Q: The target is an aspartyl beta-hydroxylase from Sphingomonadaceae, or possibly one domain of it: MSAPELQRQLGTCERHERFSAQAMAAAGRLGLTLAPDALAPRARARAASVVPTPAWPPLEWLPVRIVDSDDGPLVDWAYFGDDPLKDSFFEDSMQRALARPFNRVFRHVTKLDDFIDNAPDDGAAAPLRGLVYHMSRCGSTLVAQMLGALPATLSLSEPGPFDAAVRLAMAGAGLRGDRGTALLRAMASALGRARHGERQCFIKLDSWHILAFPLIHAALPHVPWVYLFRDPVEVLVSQMRMRGYQTVPSLVPGGLYGIDDDLPGPEDLCARIFAKHHEAAIQALARWHGLVIDYADLPEAFVDRIAPHFRLSLTCAERAAVERAGRWDAKAPADLFVPDSAQKQHRASRAVLEAVRRNLRDLHAELGRRLIRPQPHPH

The starting design is a 64-residue minibinder: MTRKEKRKILQDFYEQFLENKEKIEEYIKKNDLDNPKNREELEEMLYDMIYFMYKMMYYYEERL

Structure prediction before any mutation:
């Protein structure tokens, strides 16, 4: 049995007993002696305890984390096999892969500099065809699911390793400029590895990544991009129900929101955060070709606007699959606005309405005016 | 990142996690879950909580 065949055999075992039996049989055939507890059930060792390998691992491995070490940042990898990454979030797929016994025993770690410098130029990554920026709670998961319904398509939803790369490139000495953009390109390539016949890749970014637009655009200047937004009253009502991590300022790289110690109440805090997202999106649209999409126009805007912008030509079968994934039936987009619209002024507190009026009304209107101009901006 | 900065991040995640948990508990107490619209809203709250926990776990594993 070849090494790649053995790796697939062992790497797909869901249960420890099967993994252990197959690993012991393989060791016997290879004439290897294993310590009695070499395959014992264990927690996944810390990446910093693994001896780094300079080269990227075989194709069926993906990066899963960037971690600190005494010798600088490390990229931790895991075996995914040909997993199509169809879960709602990359983290779901990652946690399933990390639970497999193979990934607890067999490790691959690269130093960050080696990750950047040893990125293969072999065309193994599916071409990155589009980036989805968004304000939060505005249909970005829906769009990612619709993209993921396309055949031979990798739809990466808020992948943690890419977020970690953005954070490092924004913060770190030695990673500014060309090294930082090289890191982002390498990470997009690694996550986009074509392991199941994929011919295209899309990344739905974390909501705060619009604040990193100049860096991400410098890394990926030819990748089309969209910015999704929604009625800010509805977004703030959702956040007041359940705050997302991007509304906790310490959880996003410091200083990006410019918020100081005399913080307003939670409604104004969230509104100022989303105002910063909109300001960044408007600045990006003033300089570079992009597309804005109002949540209210989904799912139809996917077929009518997003797909052409990403240069997708959908067959009838693909359109049907996208529409099914998008929950485009008359209830989904209309129910989100019609039942909640009739009630949304009564559900929205005065504090929410005032926070929107103070911080978001004009920025929302500016994004709305760009919907009227569907043509690309000159430049 | 220093160990002090990492602990602050985890503390902020934990504090917001407890607030989010309380919001779910209050929703269950105050709302009739035989109503399908209330179940849909609870499902959305649970989905948002799961995603929040994934981000917390990412930082937590790094800090232990």
């Amino acid at each position: 049995m070849s090494a790649p065949e053995l790796q697939r055999q062992l790497g797909t075992c869901e249960r420890h007993e099967r993994f252990s039996a197959q690993a012991m049989a393989a060791a016997g055939r290879l004439g290897l002696t294993l310590a009695p507890d070499a395959l014992a059930p264990r927690a996944r060792a810390r990446a910093a305890s693994v001896v780094p390998t300079p080269a990227w691992p075989p194709l069926e491995w993906l990066p899963v984390r960037i971690v600190d070490s005494d010798d600088g940042p490390l990229v931790d990898w895991a075996y995914f096999g040909d997993d199509p990454l169809k879960d709602s979030f990359f983290e779901d797929s990652m946690q399933r892969a990390l639970a497999r016994p193979f990934n607890r025993v067999f490790r691959h770690v690269t130093k960050l500099d080696d990750f950047i410098d040893n990125a293969p130029d072999d065309g193994a990554a599916a071409p990155l065809r589009g980036l989805v920026y968004h304000m939060s709670r505005c249909g970005s998961t829906l769009v990612a699911q619709m993209l993921g319904a396309l055949p031979a398509t990798l739809s990466l939803s808020e992948p943690g390793p890419f977020d970690a790369a953005v954070r490092l490139a924004m913060a770190g000495a030695g990673l500014r400029g060309d090294r930082g953009t090289a890191l982002l390109r390498a990470m997009a390539s690694a996550l986009g590895r074509a392991r199941h016949g994929e011919r295209q890749c899309f990344i739905k970014l974390d909501s705060w990544h619009i604040l990193a637009f100049p860096l991400i655009h410098a890394a990926l200047p030819h990748v089309p991009w969209v910015y999704l937004f929604r009625d800010p009253v509805e977004v703030l009502v959702s956040q007041m129900r359940m705050r997302g991590y991007q509304t906790v300022p310490s959880l996003v790289p410091g200083g990006l929101y410019g918020i100081d110690d005399d913080l307003p109440g939670p409604e104004d805090l969230c509104a100022r955060i989303f105002a910063k997202h909109h300001e960044a999106a408007i600045q990006a649209l003033a300089r570079w070709h992009g597309l804005v999409i109002d949540y209210a126009d989904l799912p139809e805007a996917f077929v009518d606007r997003i797909a052409p912008h990403f240069r997708l030509s959908l067959t009838c079968a693909e359109r049907a699959a996208v529409e099914r994934a998008g929950r485009w039936d008359a209830k989904a987009p209309a129910d989100l606005f019609v039942p909640d619209s009739a009630q949304k002024q009564h559900r929205a507190s005065r504090a929410v309405l005032e926070a929107v009026r103070r911080n978001l009304r004009d920025l929302h209107a500016e994004l709305g005016r760009r919907l009227i101009r569907p043509q690309p901006h000159p430049h | 990142m220093t160990r002090k900065e990492k602990r602050k991040i985890l503390q902020d995640f934990y504090e917001q996690f407890l607030e989010n948990k309380e919001k779910i508990e209050e929703y269950i107490k105050k709302n009739d879950l035989d109503n399908p619209k209330n179940r849909e809203e609870l499902e959305e709250m649970l989905y948002d909580m799961i995603y929040f926990m994934y981000k917390m776990m990412y930082y937590y594993e790094e800090r232990l």

Where does it sit?

A: Its two helices lie across the target's loop from R241 to Y245. The first also reaches target D68, S250 and L251, while the second runs past target R137, the acidic E91, D92 and E158, and on to R65 and R167. All structures and binding outcomes here are computed, and none has been measured.

Q: Take the start as the incumbent, the best design so far. After the binder mutations N20Q and K55Q, how well does it bind?

A: Less well, by prediction. Binder N20 packs against target M242 and hydrogen-bonds to the R243 backbone, while K55 forms a salt bridge with target D206 and rests on Y245. The variant adopts a different pose, where Q20 has no stable partner and Q55 bonds to the backbone of target E14, H16 and A99. Either mutation could cause the shift, and neither is kept.

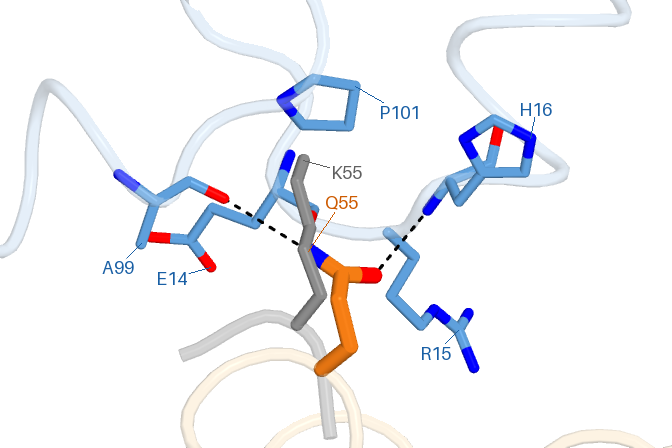
K55Q near target E14, H16 and A99, with the old binder laid onto the new pose, the old side chain gray, the new one orange and target residues blue. Here and below, any dashes link polar atoms that lie close in one sampled model; the text counts only contacts that most of the models share.

Q: Is the effect of N20S with Y51F enhancing, neutral or detrimental?

A: Strongly detrimental in the prediction, which finds no reliable pose. Binder Y51 lies against target F89, E158 and Y245 and hydrogen-bonds to E158. Phenylalanine lacks the hydroxyl for that bond, and serine may be too short to do N20's job. Their effects cannot be separated.

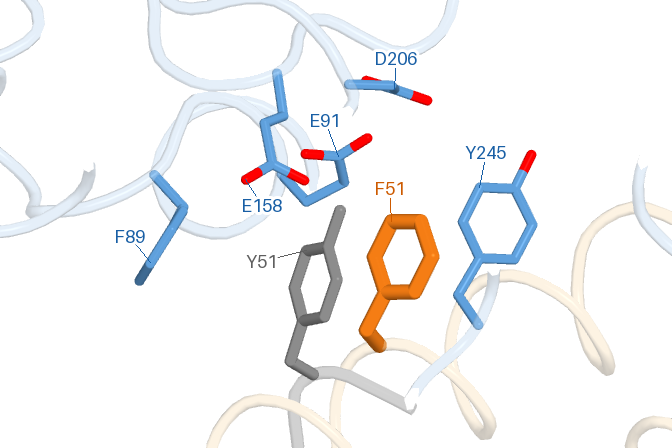
Y51F with target F89, E91, E158 and Y245.

Q: How do I24Y and Y58S change affinity for the target?

A: They raise the predicted affinity, and this variant becomes the incumbent. Binder I24 packs against target M242, which Y24 only grazes. In the second helix, Y58 leans on target R65, whereas S58 hydrogen-bonds to both R65 and E91. A small polar residue may fit better between these charges, though it is not tested alone. Binder Y51 also gains packing on target E91, while Y54 loses its hold on target D92.

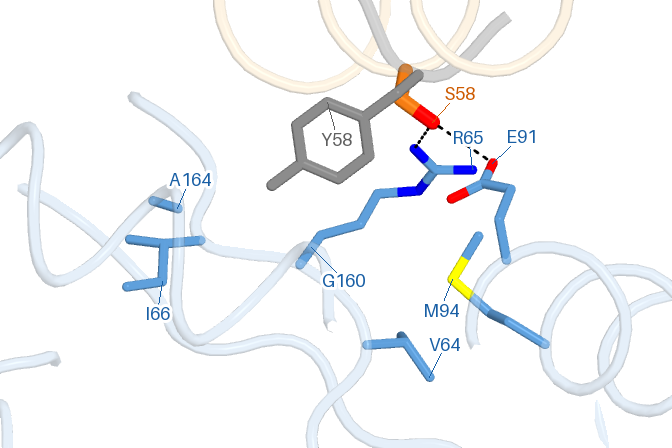
Y58S with target R65, E91 and M94.

Q: Do D48T and K55F favour or disfavour binding?

A: They are predicted to disfavour it heavily. Binder D48 forms salt bridges with target R137 and R241; T48 keeps a hydrogen bond to R137 and packing on M242, but has no charge. F55 extends K55's packing on target Y245 to R167 and L251, while binder F13 loses both Y245 and L251. The new ring may compete with F13 for that surface.

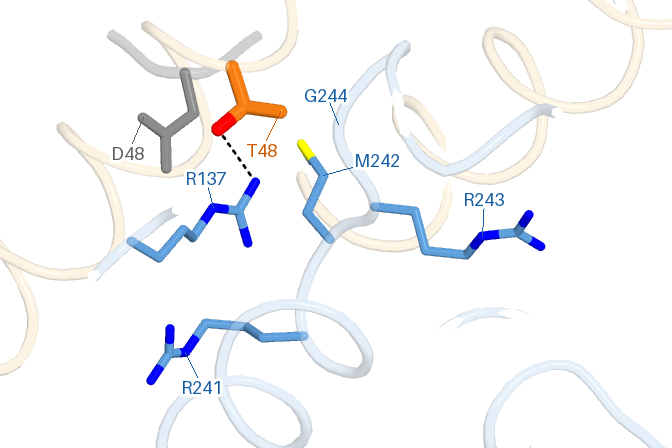
D48T with target R137, R241 and M242.

Q: How do N20W, M45Q and D48Q affect the thermodynamic favourability of binding?

A: It is predicted to fall sharply, with no dependable pose. All three binder positions touch target M242 in the incumbent. Tryptophan adds bulk where N20 bonds to the target backbone, Q45 makes a hydrophobic contact with R241 and M242 polar, and Q48 gives up the salt bridges. Together they plausibly disrupt the grip on this loop.

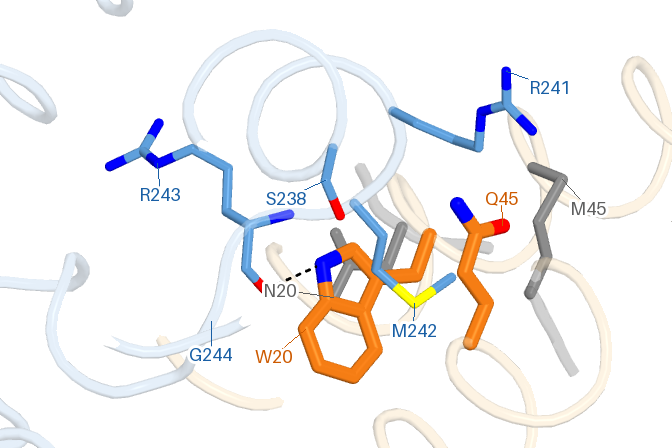
N20W and M45Q with target R241, M242 and R243.

Q: How well does the binder do after K23D, K37R and E61Y?

A: Probably far less well, and the model cannot place it with confidence. Binder K23 donates a hydrogen bond to the backbone of target M240, which aspartate cannot do. Tyrosine cannot reproduce E61's salt bridge with target R65. K37 has no lasting contact to lose, so the other two are likelier suspects.

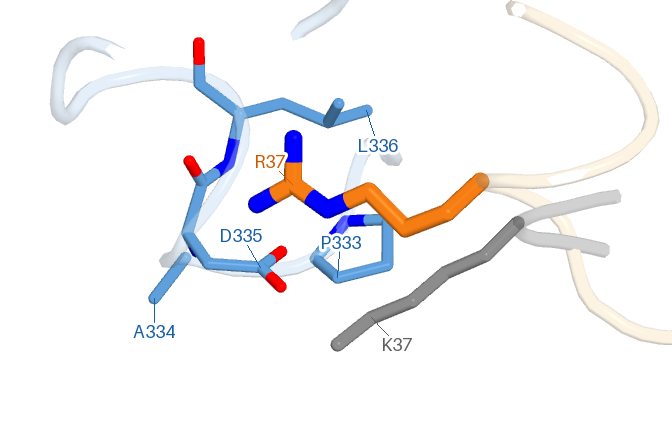
K37R near target P333, A334, D335 and L336, with the variant laid onto the earlier design's pose.

Q: How would you classify D48E with Y51W?

A: Detrimental to predicted affinity. Binder E48 keeps the salt bridge with target R137 and reaches G244 and the Y245 backbone, but loses R241. W51 covers target F89, E91 and Y245 as tyrosine does, without the hydrogen bond to E158. Binder Y59 also comes off target L251. Similar chemistry in larger side chains may simply fit less well.

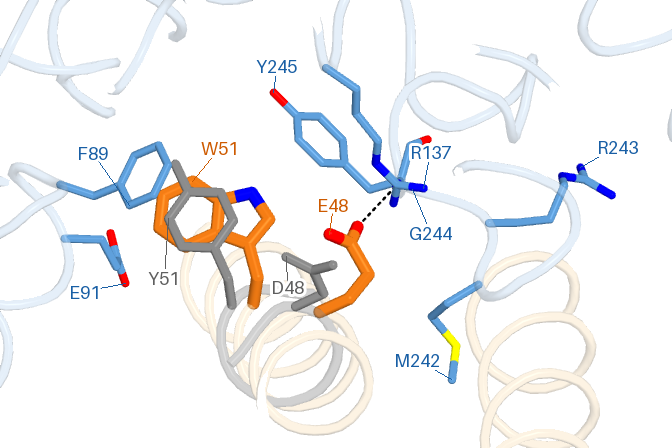
Y51W and D48E with target F89, E91, R137, M242 and Y245.

Q: What do K23Y and E44M do to affinity?

A: They probably lower it a great deal, and no convincing pose emerges. Methionine cannot form binder E44's salt bridge with target R241, and tyrosine replaces the flexible lysine that reaches the target's M240 backbone. Both replacements of K23 so far accompany an uncertain pose, but each also comes with the removal of a glutamate.

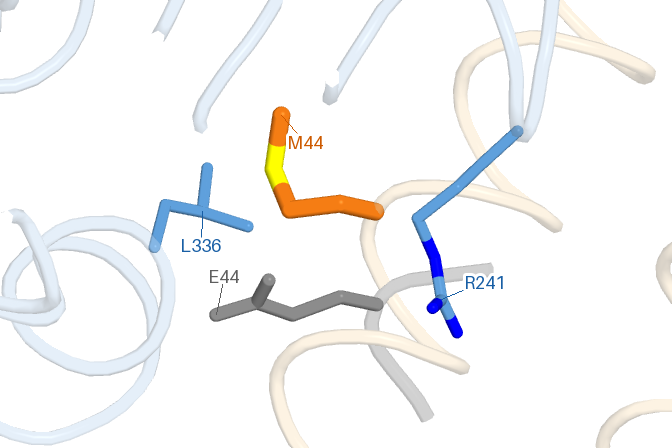
E44M with target R241 and L336.

Q: Is binding favoured or disfavoured by I9A and R63Y?

A: Favoured, according to the prediction, so this is the new incumbent. Binder A9 touches target S250 and L251 just as isoleucine does. Binder R63 sits close to target R167, positive against positive, whereas Y63 hydrogen-bonds to it, and Y59 gains bonds to target D163 and R167. Relief of that repulsion is the likeliest explanation, although I9A may contribute.

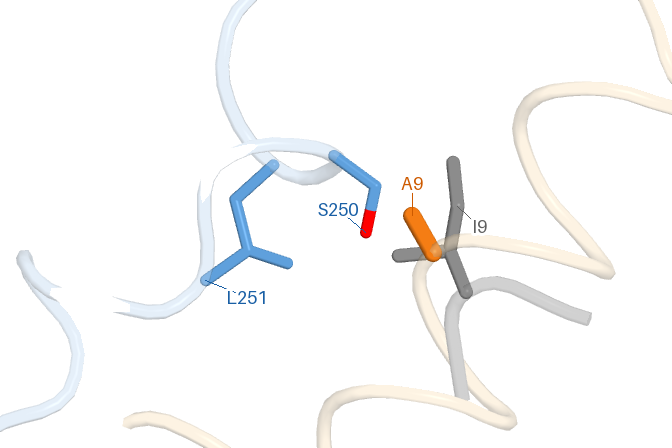
I9A with target S250 and L251.

Q: What happens to the favourability of binding with Y47R, F52N and Y54R?

A: It is predicted to go down. Binder Y47 packs against target F89, while R47 finds no steady partner. F52 covers target G244, Y245 and V248; N52 adds backbone hydrogen bonds to R243 and Y245 but loses V248. R54 trades packing on target E91 and Q95 for a salt bridge with D92. The new polar contacts may not repay the lost aromatic packing.

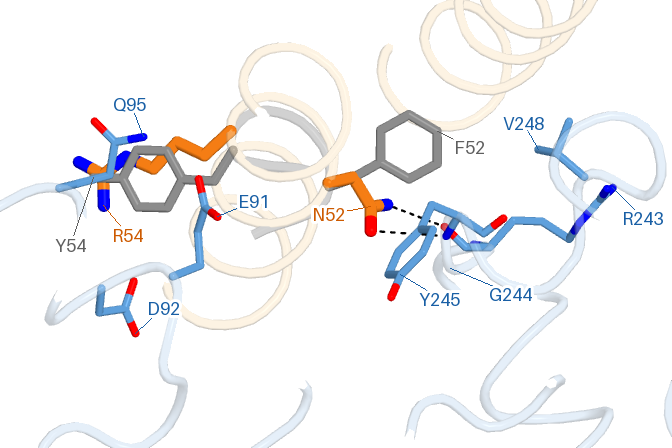
F52N and Y54R with target D92, R243, G244, Y245 and V248.

Q: After Q16I, M53G and L64F, how well does it bind?

A: Probably about as well as before, so the incumbent stays. Binder I16 retains packing on target R243 and V248 without glutamine's hydrogen bond to R243, and binder E19 picks up a salt bridge there. Position 53 has no regular target contact either way. F64 only brushes target R46, to which the L64 backbone hydrogen-bonds. Gains and losses seem to balance.

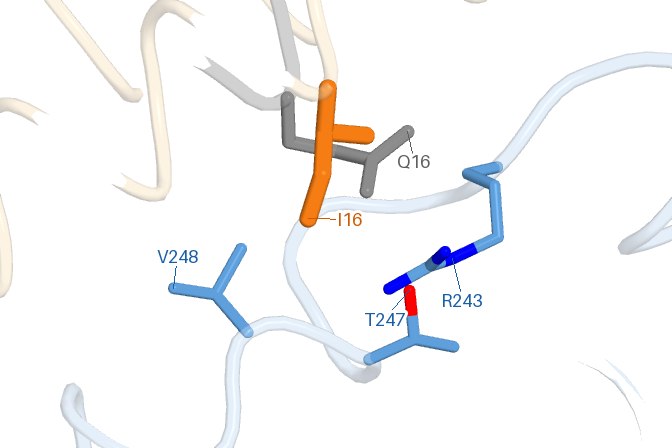
Q16I with target R243, T247 and V248.

Q: Which class does Y54R with E61F fall into?

A: Strongly detrimental, as modelled. Binder R54 again pairs with target D92, and F61 packs against target R65 as glutamate does. Nearby, binder S58 loses its hydrogen bond to target E91, and E62 its backbone bond to target D68. A ring at 61 may unsettle this end of the helix, but the contacts do not fully explain so large a drop.

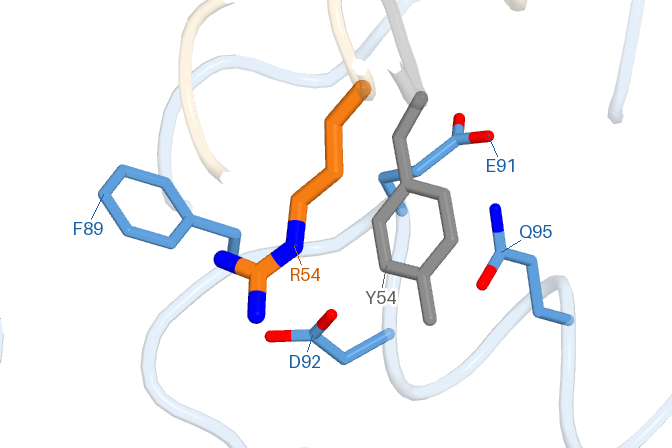
Y54R with target F89, E91, D92 and Q95.

Q: How does affinity respond to F13M, D48H and Y54R?

A: It is predicted to rise, and this variant takes over as incumbent. Binder M13 keeps F13's contact with target L251 but not Y245. H48 gives up the salt bridge with target R241, hydrogen-bonds to and packs against R137, and still touches M242. Binder E41 regains a bridge to R241, perhaps compensating. R54 pairs with target D92, as it does in the two poorer variants that carry it, so that pair alone cannot be credited.

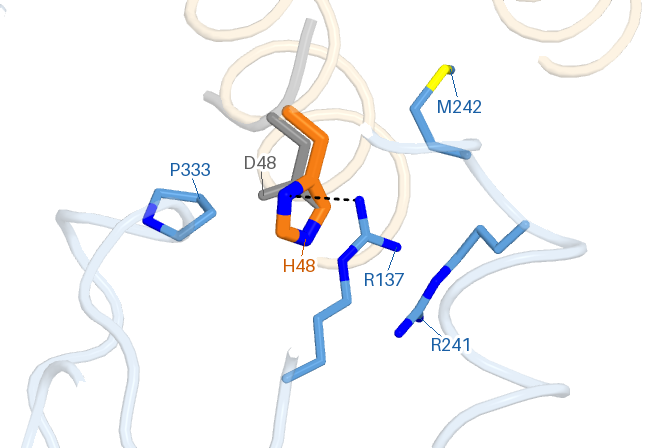
D48H with target R137, R241, M242 and P333.

Q: Do K6H and the reversion R54Y favour binding or work against it?

A: They are expected to work against it. Binder K6 forms a salt bridge with target D68, while the shorter, mostly neutral histidine holds no contact. Y54 returns to target E91 and Q95, giving up the D92 bridge. Binder Y59 and Y63 also lose their hydrogen bonds to target R167. Either lost charge pair could matter.

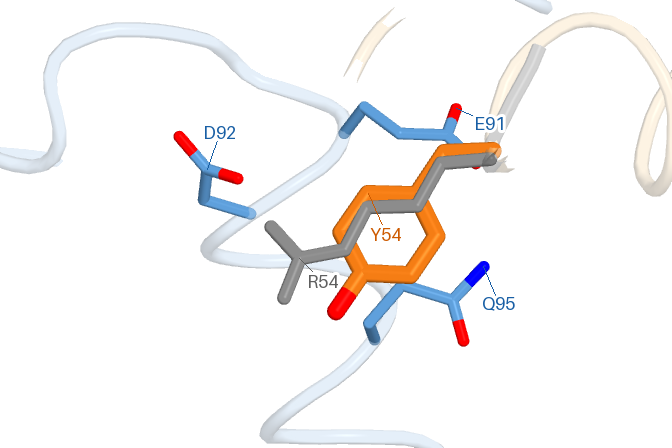
R54Y with target E91, D92 and Q95.

Q: How is the favourability of binding affected by R54M, S58G and Y63A?

A: The prediction has it going down. Binder M54 packs against target E91 but cannot pair with D92. G58 makes a backbone bond to target R65 in place of serine's bond to E91, and glycine tends to weaken helices. A63 loses the bond to target R167, as does binder Y59. Removing these polar side chains together probably accounts for the decline.

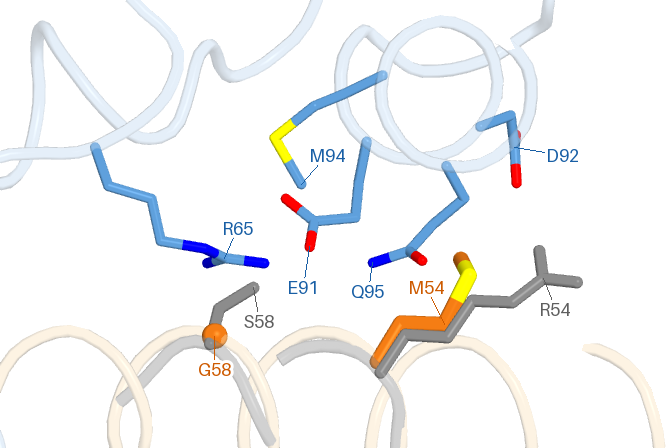
R54M and S58G with target R65, E91, D92 and Q95.

Q: Which design is best overall?

A: The one carrying I9A, F13M, I24Y, D48H, Y54R, Y58S and R63Y. It is predicted to bind far better than the start, with a confidently modelled interface: MTRKEKRKALQDMYEQFLENKEKYEEYIKKNDLDNPKNREELEEMLYHMIYFMRKMMSYYEEYL

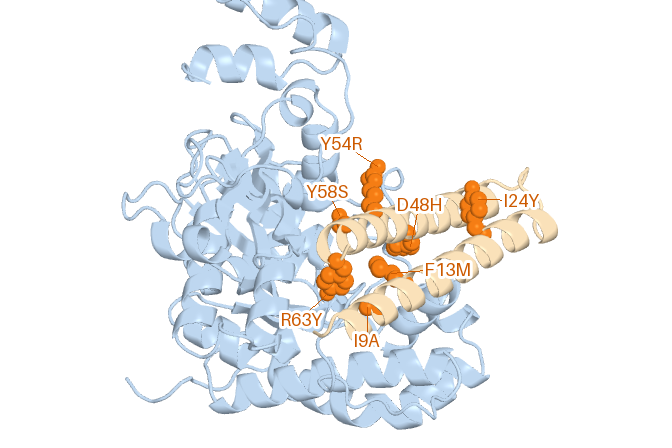
The whole final complex, with the target pale blue, the binder pale orange and side chains that differ from the start as orange spheres.

Q: What does this target want from a binder?

A: The predictions favour a close fit around the target's M240 to Y245 stretch. Binder N20 and K23 supply hydrogen bonds to its backbone, E41 pairs with R241, M45 supplies hydrophobic packing, and Y51 and F52 lay aromatic rings against Y245. At binder 48, histidine beside target R137 appears in the best design, so a negative charge is not essential.

Around that core, they favour positive residues at binder 6 and 54 facing target D68 and D92, a small polar residue at 58 by target E91, and tyrosines at 59 and 63 bonding to target R167. They weigh against a positive charge at 63, rings at 55 or 61, replacing N20 or K23, and trading the aromatics at 47 and 52 for polar residues. Every variant combines mutations, so each of these preferences is an inference.